Student: How does a nanobody grip a site where small hydrophobic side chains lie among charged ones and histidines, so that covering a greasy patch risks burying a polar group? The target is a PcfJ domain-containing protein from Hyphomicrobiales.

Target: MAGAALTDWSWSPSKGAATRDAYVIMQLRTAEDLVAESRAMHHCVASYADKCIAGHASIWSLRYRHAGKTQRLLTIELNPRHRAVQIRGFANRVAHADERKVLERWAKARGIELPQT

Starting nanobody: QVQLVETGGGLVQAGGSLRLSCVASGGTFRIIFMGWFRQAPGKERDFVAGILWDGGSTYYQDSVKGRFTISRDNAKNTVYLQMNSLKPEDTAVYYCKAYLVLRASGPGLYAVWGRGTLVTVSS

The predicted pose of the binder on its target:
């Protein structure tokens, strides 16, 4: 799938010996990954599966970890040029401003182009 | 090779109902998702409805919500589309599509289309 050269990313807004929270952006690499994301985020897998099969897209998940629990926030589609072509929350909601700021940190760290809003 | 075979198409009067079936067979595979697309003359093939095989979550195009119901029978590798309150605008060739994992071909995701079944809704 596209994006294979990019590694997963994490960032913690908290510092200290016992980091309590982190944002993680990870690639969804398997059919099981895509199904779990589709179910949890209420996105139809048919909206992106063909692009992944053709090697024209990679799918990434922004998650927030806190107190041993993980919450899915956004699903991100990247093209082979590392441009984010779609960013969706649960049931296709748009990203919140605070989520956008986390994406901007990731994009700077990974050389990713985010769409203008 | 995995094949998808659709049945249940035909001619029906507006306001009527049809039930489409699609059976996946041939080889060893695991179904991830099955769904229905349709293509009216001169139009692109459009998504109609789909179902995740594990858990059974369903998805519908807005224009068919409340009229069409997708369901599955895991034991028969079959997906169904119950089409009620049919309109002339629903006239199209209906194609079954599946996303699969092929055990003999490694872990990759594969897409397979059926041959299609014609649905004609007369006024």
């Amino acid at each position: 799938m596209a994006g294979a050269a990019l590694t997963d990313w994490s960032w913690s807004p908290s510092k200290g010996a016992a980091t309590r929270d982190a944002y993680v952006i990870m690639q969804l690499r398997t059919a099981e990954d895509l199904v779990a994301e589709s179910r949890a985020m209420h996105h139809c897998v048919a909206s992106y599966a063909d692009k992944c099969i053709a090697g024209h897209a990679s799918i990434w998940s922004l998650r927030y970890r806190h107190a041993g629990k993980t919450q899915r926030l956004l699903t991100i589609e990247l093209n082979p040029r590392h441009r984010a072509v779609q960013i969706r929350g649960f049931a296709n909601r748009v990203a919140h401003a605070d989520e956008r700021k986390v994406l901007e940190r990731w994009a700077k760290a990974r050389g990713i182009e985010l769409p203008q809003t | 090779q995995v094949q998808l075979v659709e049945t249940g198409g035909g001619l029906v009067q507006a306001g009527g109902s049809l039930r489409l079936s699609c059976v996946a067979s041939g080889g060893t595979f695991r179904i991830i998702f099955m769904g229905w697309f349709r293509q009216a003359p001169g139009k692109e093939r459009d998504f109609v409805a789909g179902i995740l095989w594990d858990g059974g979550s369903t998805y519908y195009q807005d224009s068919v919500k409340g009229r069409f119901t997708i369901s599955r029978d895991n034991a028969k590798n079959t997906v169904y589309l119950q089409m009620n309150s049919l309109k002339p605008e629903d006239t199209a060739v209906y194609y079954c599509k599946a996303y699969l994992v092929l055990r003999a071909s490694g872990p990759g995701l594969y897409a397979v289309w059926g041959r299609g079944t014609l649905v004609t809704v007369s006024s």

Tutor: It has to match both shape and polarity across helices and a loop. All structures and binding effects here are predicted, not measured. Residues are numbered sequentially along each chain, without an antibody scheme, and every mutation is in the binder.

Student: The first trial is Y99->I + L109->F, in CDR3. Y99 packs against the target's A46, A49, D50 and I53 and hydrogen-bonds to D50, while L109 rests on I53. What happens?

Tutor: Computed binding goes far down, and no reliable pose emerges. Isoleucine cannot make tyrosine's hydrogen bond, and phenylalanine may crowd its neighbours, but either could be responsible.

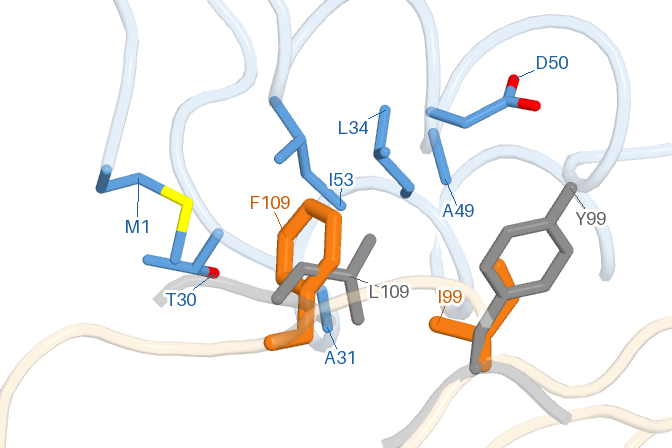
Y99->I + L109->F near the target's A49, D50 and I53, with old side chains gray, new ones orange and target residues blue. These views use one predicted model apiece and draw its polar contacts as dashes; the description keeps to bonds found in a majority of the models.

Student: Back at the start, what about Y59->L? This CDR2 tyrosine hydrogen-bonds to the target's S38 and lies against H42, H43 and C44.

Tutor: The predicted effect is strongly negative, leaving the pose uncertain. Leucine has neither a flat ring nor a polar group, and this loop probably welcomes both.

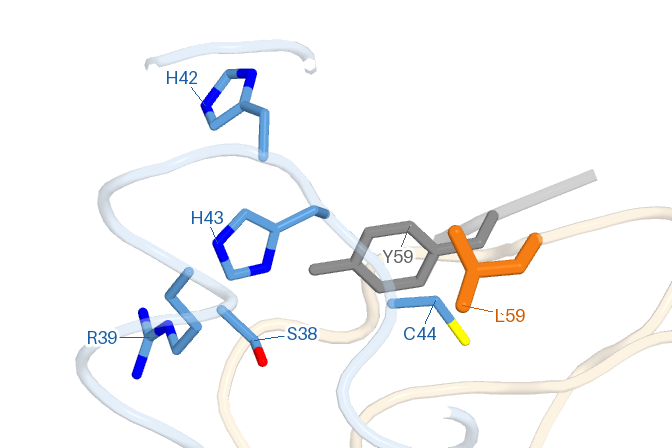
Y59->L beside the target's S38, H42, H43 and C44.

Student: Next is D54->E + A111->S. D54, in CDR2, makes a salt bridge and a backbone hydrogen bond with the target's R39. A111, in CDR3, grazes D50 and I53.

Tutor: Computed binding is essentially unchanged, so we keep the starting design. E54 retains the hydrogen bond without the salt bridge, and S111 stays peripheral. That salt bridge may be dispensable.

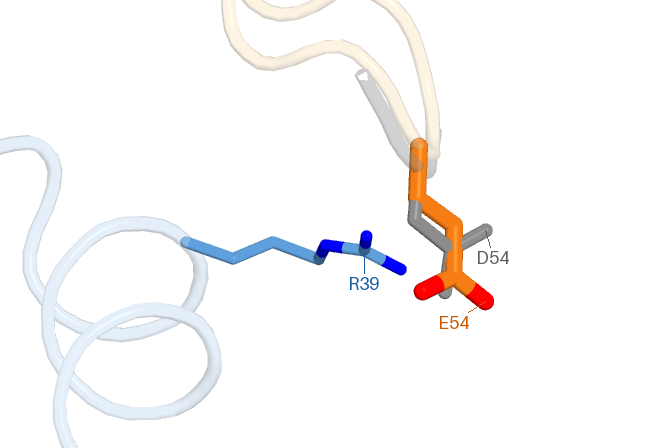
D54->E beside the target's R39.

Student: And Y99->Q + V101->I? Y99 covers the target's helix around D50, and V101, also in CDR3, only brushes A31.

Tutor: Computed binding drops steeply, with no dependable pose. Glutamine can hydrogen-bond but lacks the ring's broad face, which may matter, though I101 could contribute too.

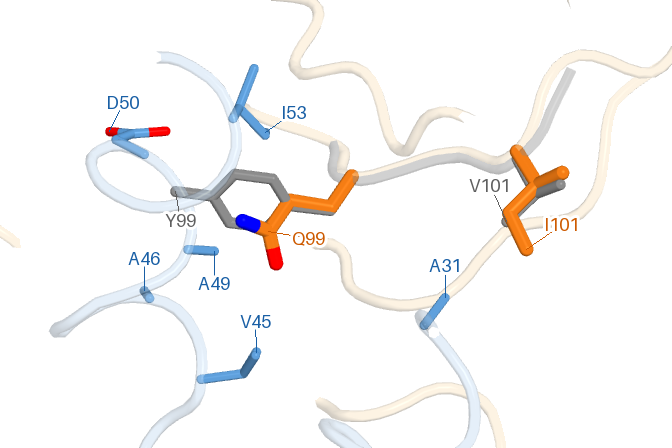
Y99->Q + V101->I overlaid on the earlier pose, near the target's A31, A46, D50 and I53.

Student: What of L52->Y + G108->E? L52, in CDR2, packs on the target's V35 and R39. G108, in CDR3, has no lasting contact.

Tutor: The predicted effect is positive, and this becomes the best design so far. Y52 packs on R39 and V45 and hydrogen-bonds to the backbone of H43 and V45, while E108 just skims A31. The binder's P107 gains packing on T30 and a backbone hydrogen bond with A31, although its I32 leaves A31 and its Y59 loses the bond to S38. Tyrosine reaching the target's backbone is a plausible cause, but the mutations are not separated.

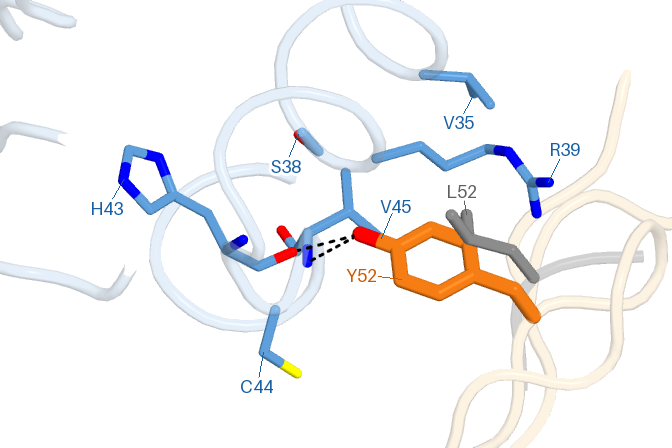
L52->Y among the target's V35, R39, H43 and V45.

Student: On that design, how does Y110->W + A111->I fare? These CDR3 residues barely reach the target's I53 and, for A111, D50.

Tutor: Computed binding falls sharply, and the complex has no trustworthy pose. Both side chains grow, so crowding is possible, but such faint contacts explain little.

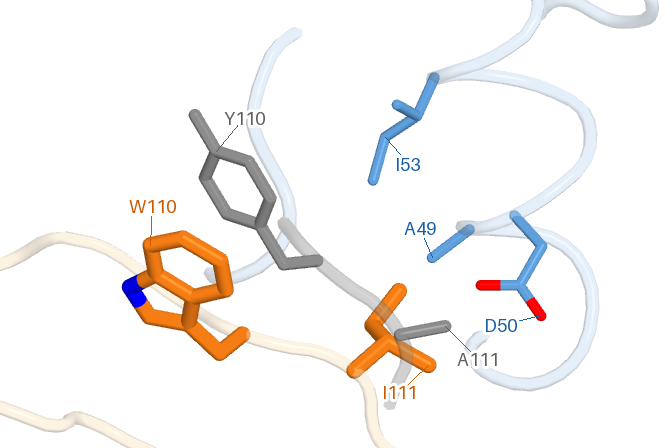
Y110->W + A111->I near the target's A49, D50 and I53.

Student: Then Y52->E, replacing the ring that lies on the target's R39 and V45 and bonds to the backbone of H43 and V45?

Tutor: The predicted effect is large and negative. E52 hardly touches H43, the pose shifts, and the binder's F47 and Y59 lose C44 and H42 respectively. Even with R39 nearby, a carboxylate seems a poor substitute for ring packing and a hydroxyl that can donate a hydrogen bond.

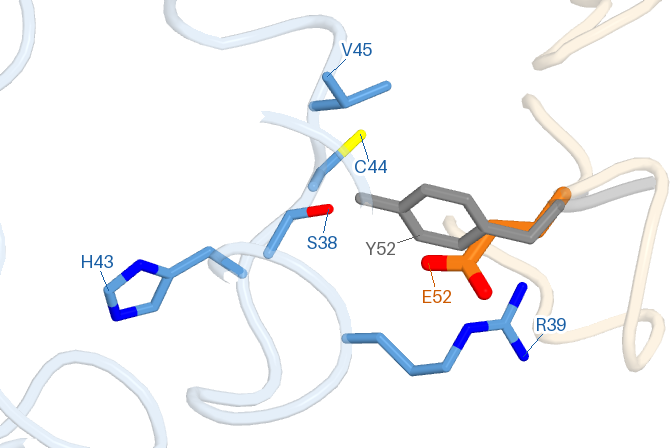
Y52->E near the target's R39, H43 and V45.

Student: Consider Y59->H + P107->K. Y59 packs on the target's H42, H43 and C44. P107, in CDR3, touches T30 and pairs backbone to backbone with A31.

Tutor: Computed binding goes up, and both mutations enter the best design so far. H59 keeps H43 and C44, and K107 keeps proline's contacts, while a salt bridge from the binder's R30 to the target's E32 disappears. A smaller polar ring may suit the loop, though the contacts don't explain the gain.

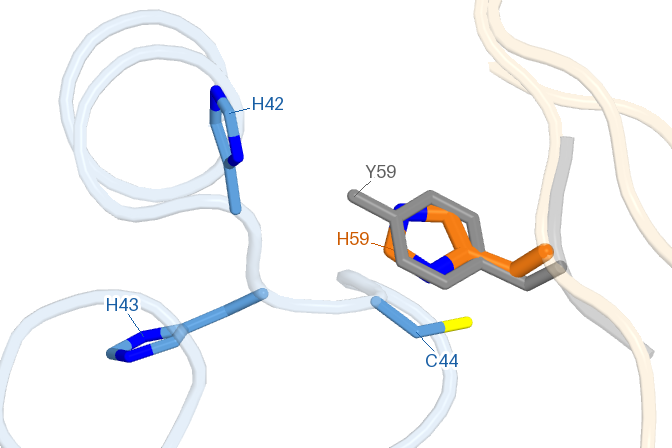
Y59->H against the target's H42, H43 and C44.

Student: What does F33->A + L109->M do? F33, in CDR1, sits on the target's C44 and V45, and L109 now touches A31 and I53.

Tutor: It sends computed binding far down, without a credible pose. Alanine probably leaves a gap over a hydrophobic patch, and the more flexible methionine may add to the cost.

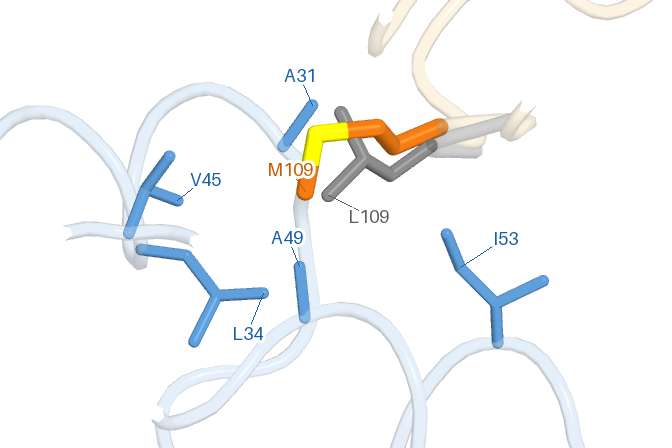
L109->M near the target's A31, L34 and I53.

Student: How about Y99->V + A111->F? Y99 still spans the target's A46, A49, D50 and I53, with A111 on the fringe of the last two.

Tutor: The predicted effect is heavily negative, and no pose is convincing. A ring at 111 apparently cannot make up for one removed at 99, and may itself be too large.

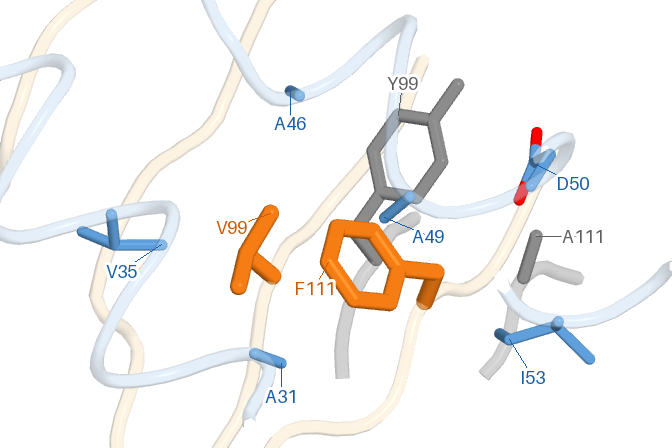
Y99->V + A111->F near the target's A46, A49, D50 and I53.

Student: And H59->F + Y99->K? H59 contacts the target's H43 and C44, and Y99 supplies packing and the hydrogen bond to D50.

Tutor: Down goes computed binding, by a wide margin, with the pose unresolved. Lysine could in principle pair with D50 but offers no flat surface, and phenylalanine gives up histidine's polar atoms. Either loss might account for it.

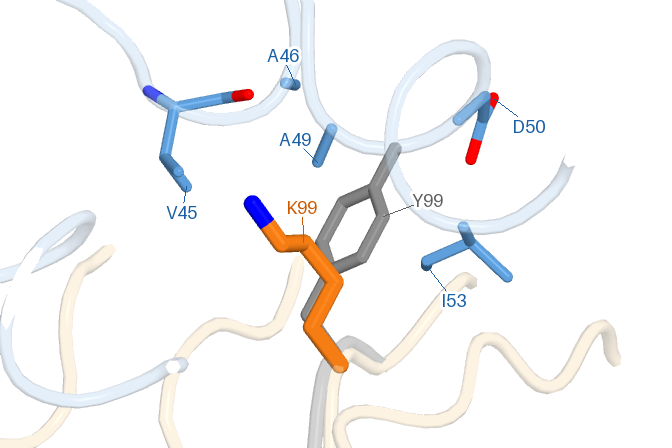
Y99->K overlaid on the earlier pose, near the target's A46, A49, D50 and I53.

Student: Now Y110->V + A111->M, at the two positions that lightly touch the target around I53 and D50.

Tutor: The predicted effect is strongly negative. M111 does pack on D50 and I53, and V110 remains marginal, but the binder's K107 loses T30. Perhaps CDR3 is distorted, or methionine shields the D50 charge from water. Added contact need not help.

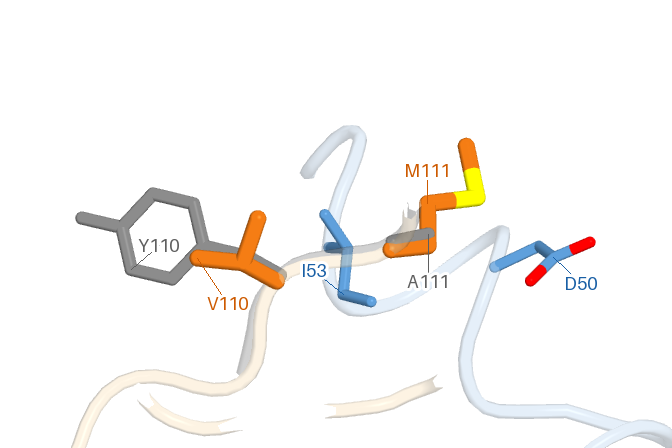
Y110->V + A111->M beside the target's D50 and I53.

Student: What about H59->L alone, changing the ring against the target's H43 and C44?

Tutor: Computed binding goes down. L59 holds only C44, and the binder's framework residue F47 loses A46, although its R30 regains the salt bridge to E32. Leucine has now trailed both tyrosine and histidine, suggesting that a polar ring fits here.

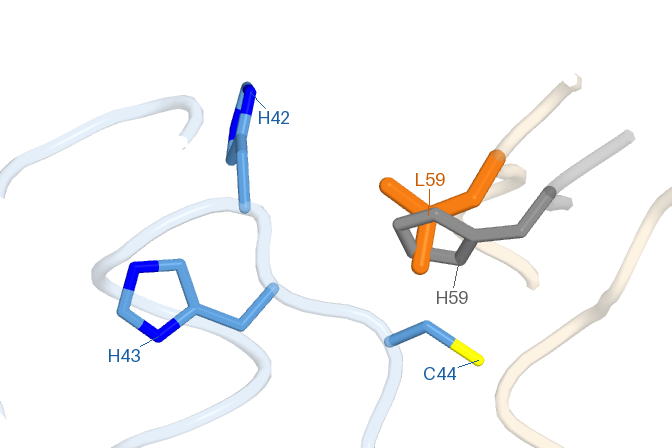
H59->L beside the target's H42, H43 and C44.

Student: Take K97->S + L109->F. K97, in CDR3, forms a salt bridge with the target's D50, and L109 packs on A31 and I53.

Tutor: There is a large negative predicted effect and no settled pose. Serine is short and uncharged, so it cannot replace that salt bridge. But F109 also appeared in an earlier losing pair, so we cannot blame S97 alone.

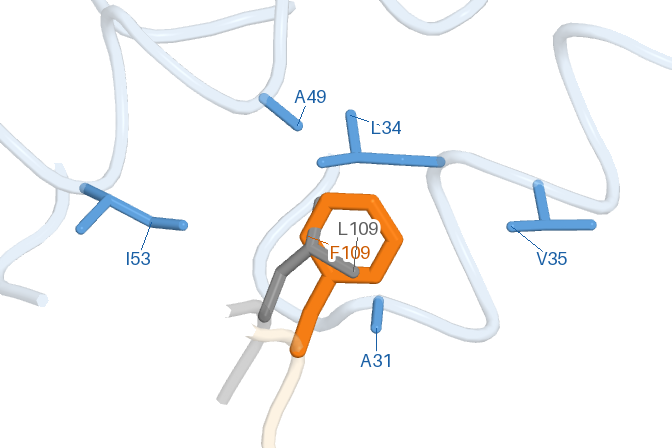
L109->F near the target's A31, L34 and I53.

Student: Suppose we restore two starting residues with Y52->L + H59->Y. Y52 packs on the target's R39 and V45 and bonds to the loop's backbone, while H59 touches H43 and C44.

Tutor: The predicted effect is negative. Y59 recovers H42 and the S38 hydrogen bond, and the binder's R30 pairs with E32, but L52 touches only R39. Losing the backbone bonds may outweigh those gains. At least one of Y52 and H59 evidently matters.

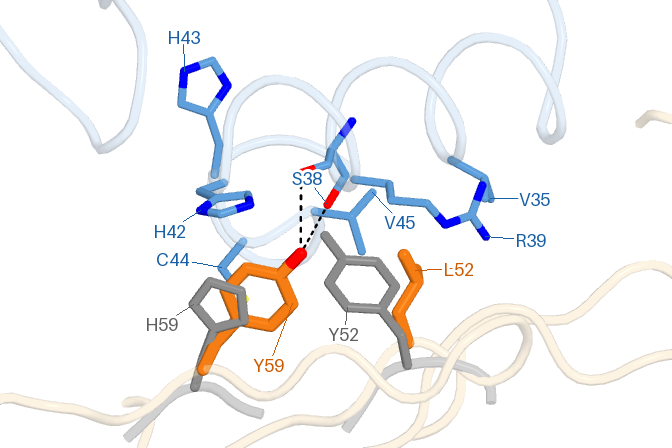
Y52->L + H59->Y near the target's S38, R39, H43 and V45.

Student: What follows from F33->K + A111->G? F33 covers the target's C44 and V45, and A111 scarcely meets D50 and I53.

Tutor: Computed binding plunges, and no clear pose remains. Lysine would bring a charge onto a nonpolar patch, while glycine might loosen CDR3. Their effects cannot be told apart.

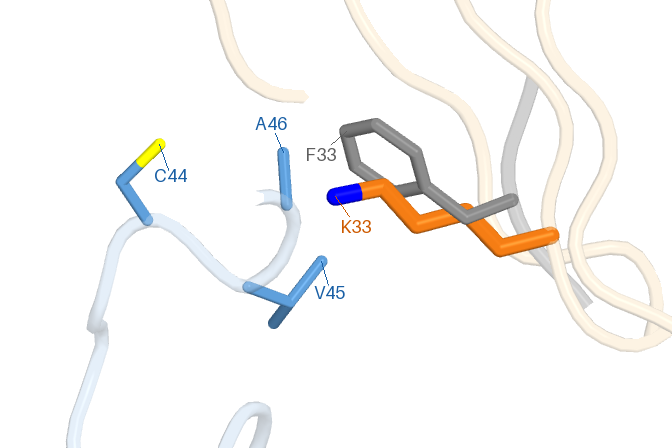
F33->K near the target's C44, V45 and A46.

Student: And I32->L? This CDR1 residue currently packs on the target's V35.

Tutor: Computed binding goes up, making this the best design so far. L32 reaches both A31 and V35. Elsewhere, the binder's R30 bridges to E32, its Y52 packs on S38, and its H59 picks up H42. Leucine branches farther from the backbone than isoleucine, which may let the neighbouring loops sit better.

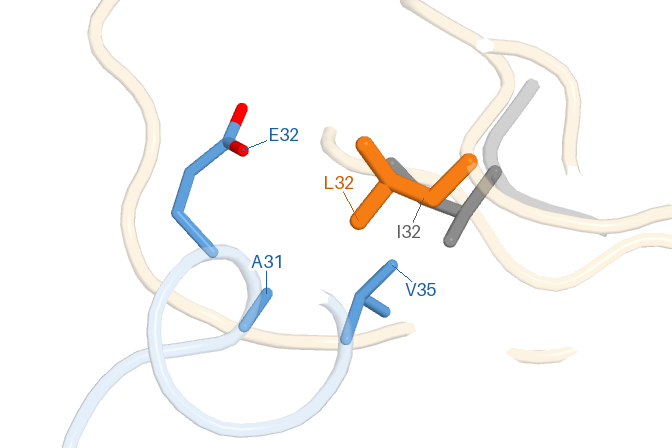
I32->L beside the target's A31, E32 and V35.

Student: What about K107->P, where lysine packs on the target's T30 and makes a backbone hydrogen bond with A31?

Tutor: The predicted effect is neutral, so K107 stays. Proline makes the same contacts, as expected if the backbone does much of the work. This hints that histidine drove the earlier gain from Y59->H + P107->K.

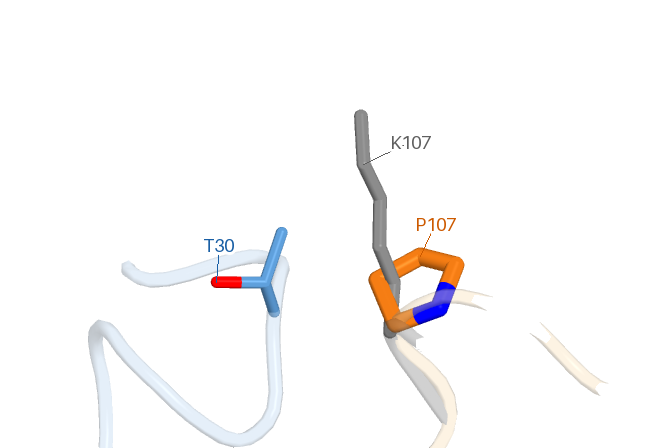
K107->P beside the target's T30.

Student: Which design comes out best overall?

Tutor: The one carrying I32->L + L52->Y + Y59->H + P107->K + G108->E. Its computed binding is far above that of the start, and its interface is predicted with confidence.

Final design: QVQLVETGGGLVQAGGSLRLSCVASGGTFRILFMGWFRQAPGKERDFVAGIYWDGGSTHYQDSVKGRFTISRDNAKNTVYLQMNSLKPEDTAVYYCKAYLVLRASGKELYAVWGRGTLVTVSS

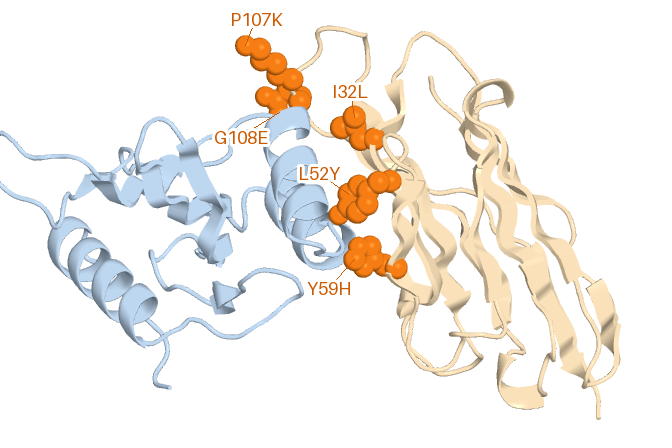
The whole final complex, with the target pale blue, the binder pale orange and side chains that differ from the start as orange spheres.

Student: So what does this target want from a binder?

Tutor: The predictions favor polar rings along the target's stretch from S38 to V45. Tyrosine at binder position 52 combines packing with hydrogen bonds to the backbone, and histidine at 59 lies against H42, H43 and C44. Leucine at 32 suits the target's A31 and V35.

They also favor keeping the binder's F33 over C44 and V45, its Y99 and K97 at D50, and its L109 between A31 and I53, although these were only ever changed in pairs. The binder's F47 adds packing on C44 and A46, and its R30 and D54 meet the opposite charges of E32 and R39. Position 54 appears to accept either acid, and 107 either lysine or proline.

The predictions argue against glutamate at 52 and leucine at 59 and, less directly, against removing the rings at 33 and 99 or adding bulk at 111.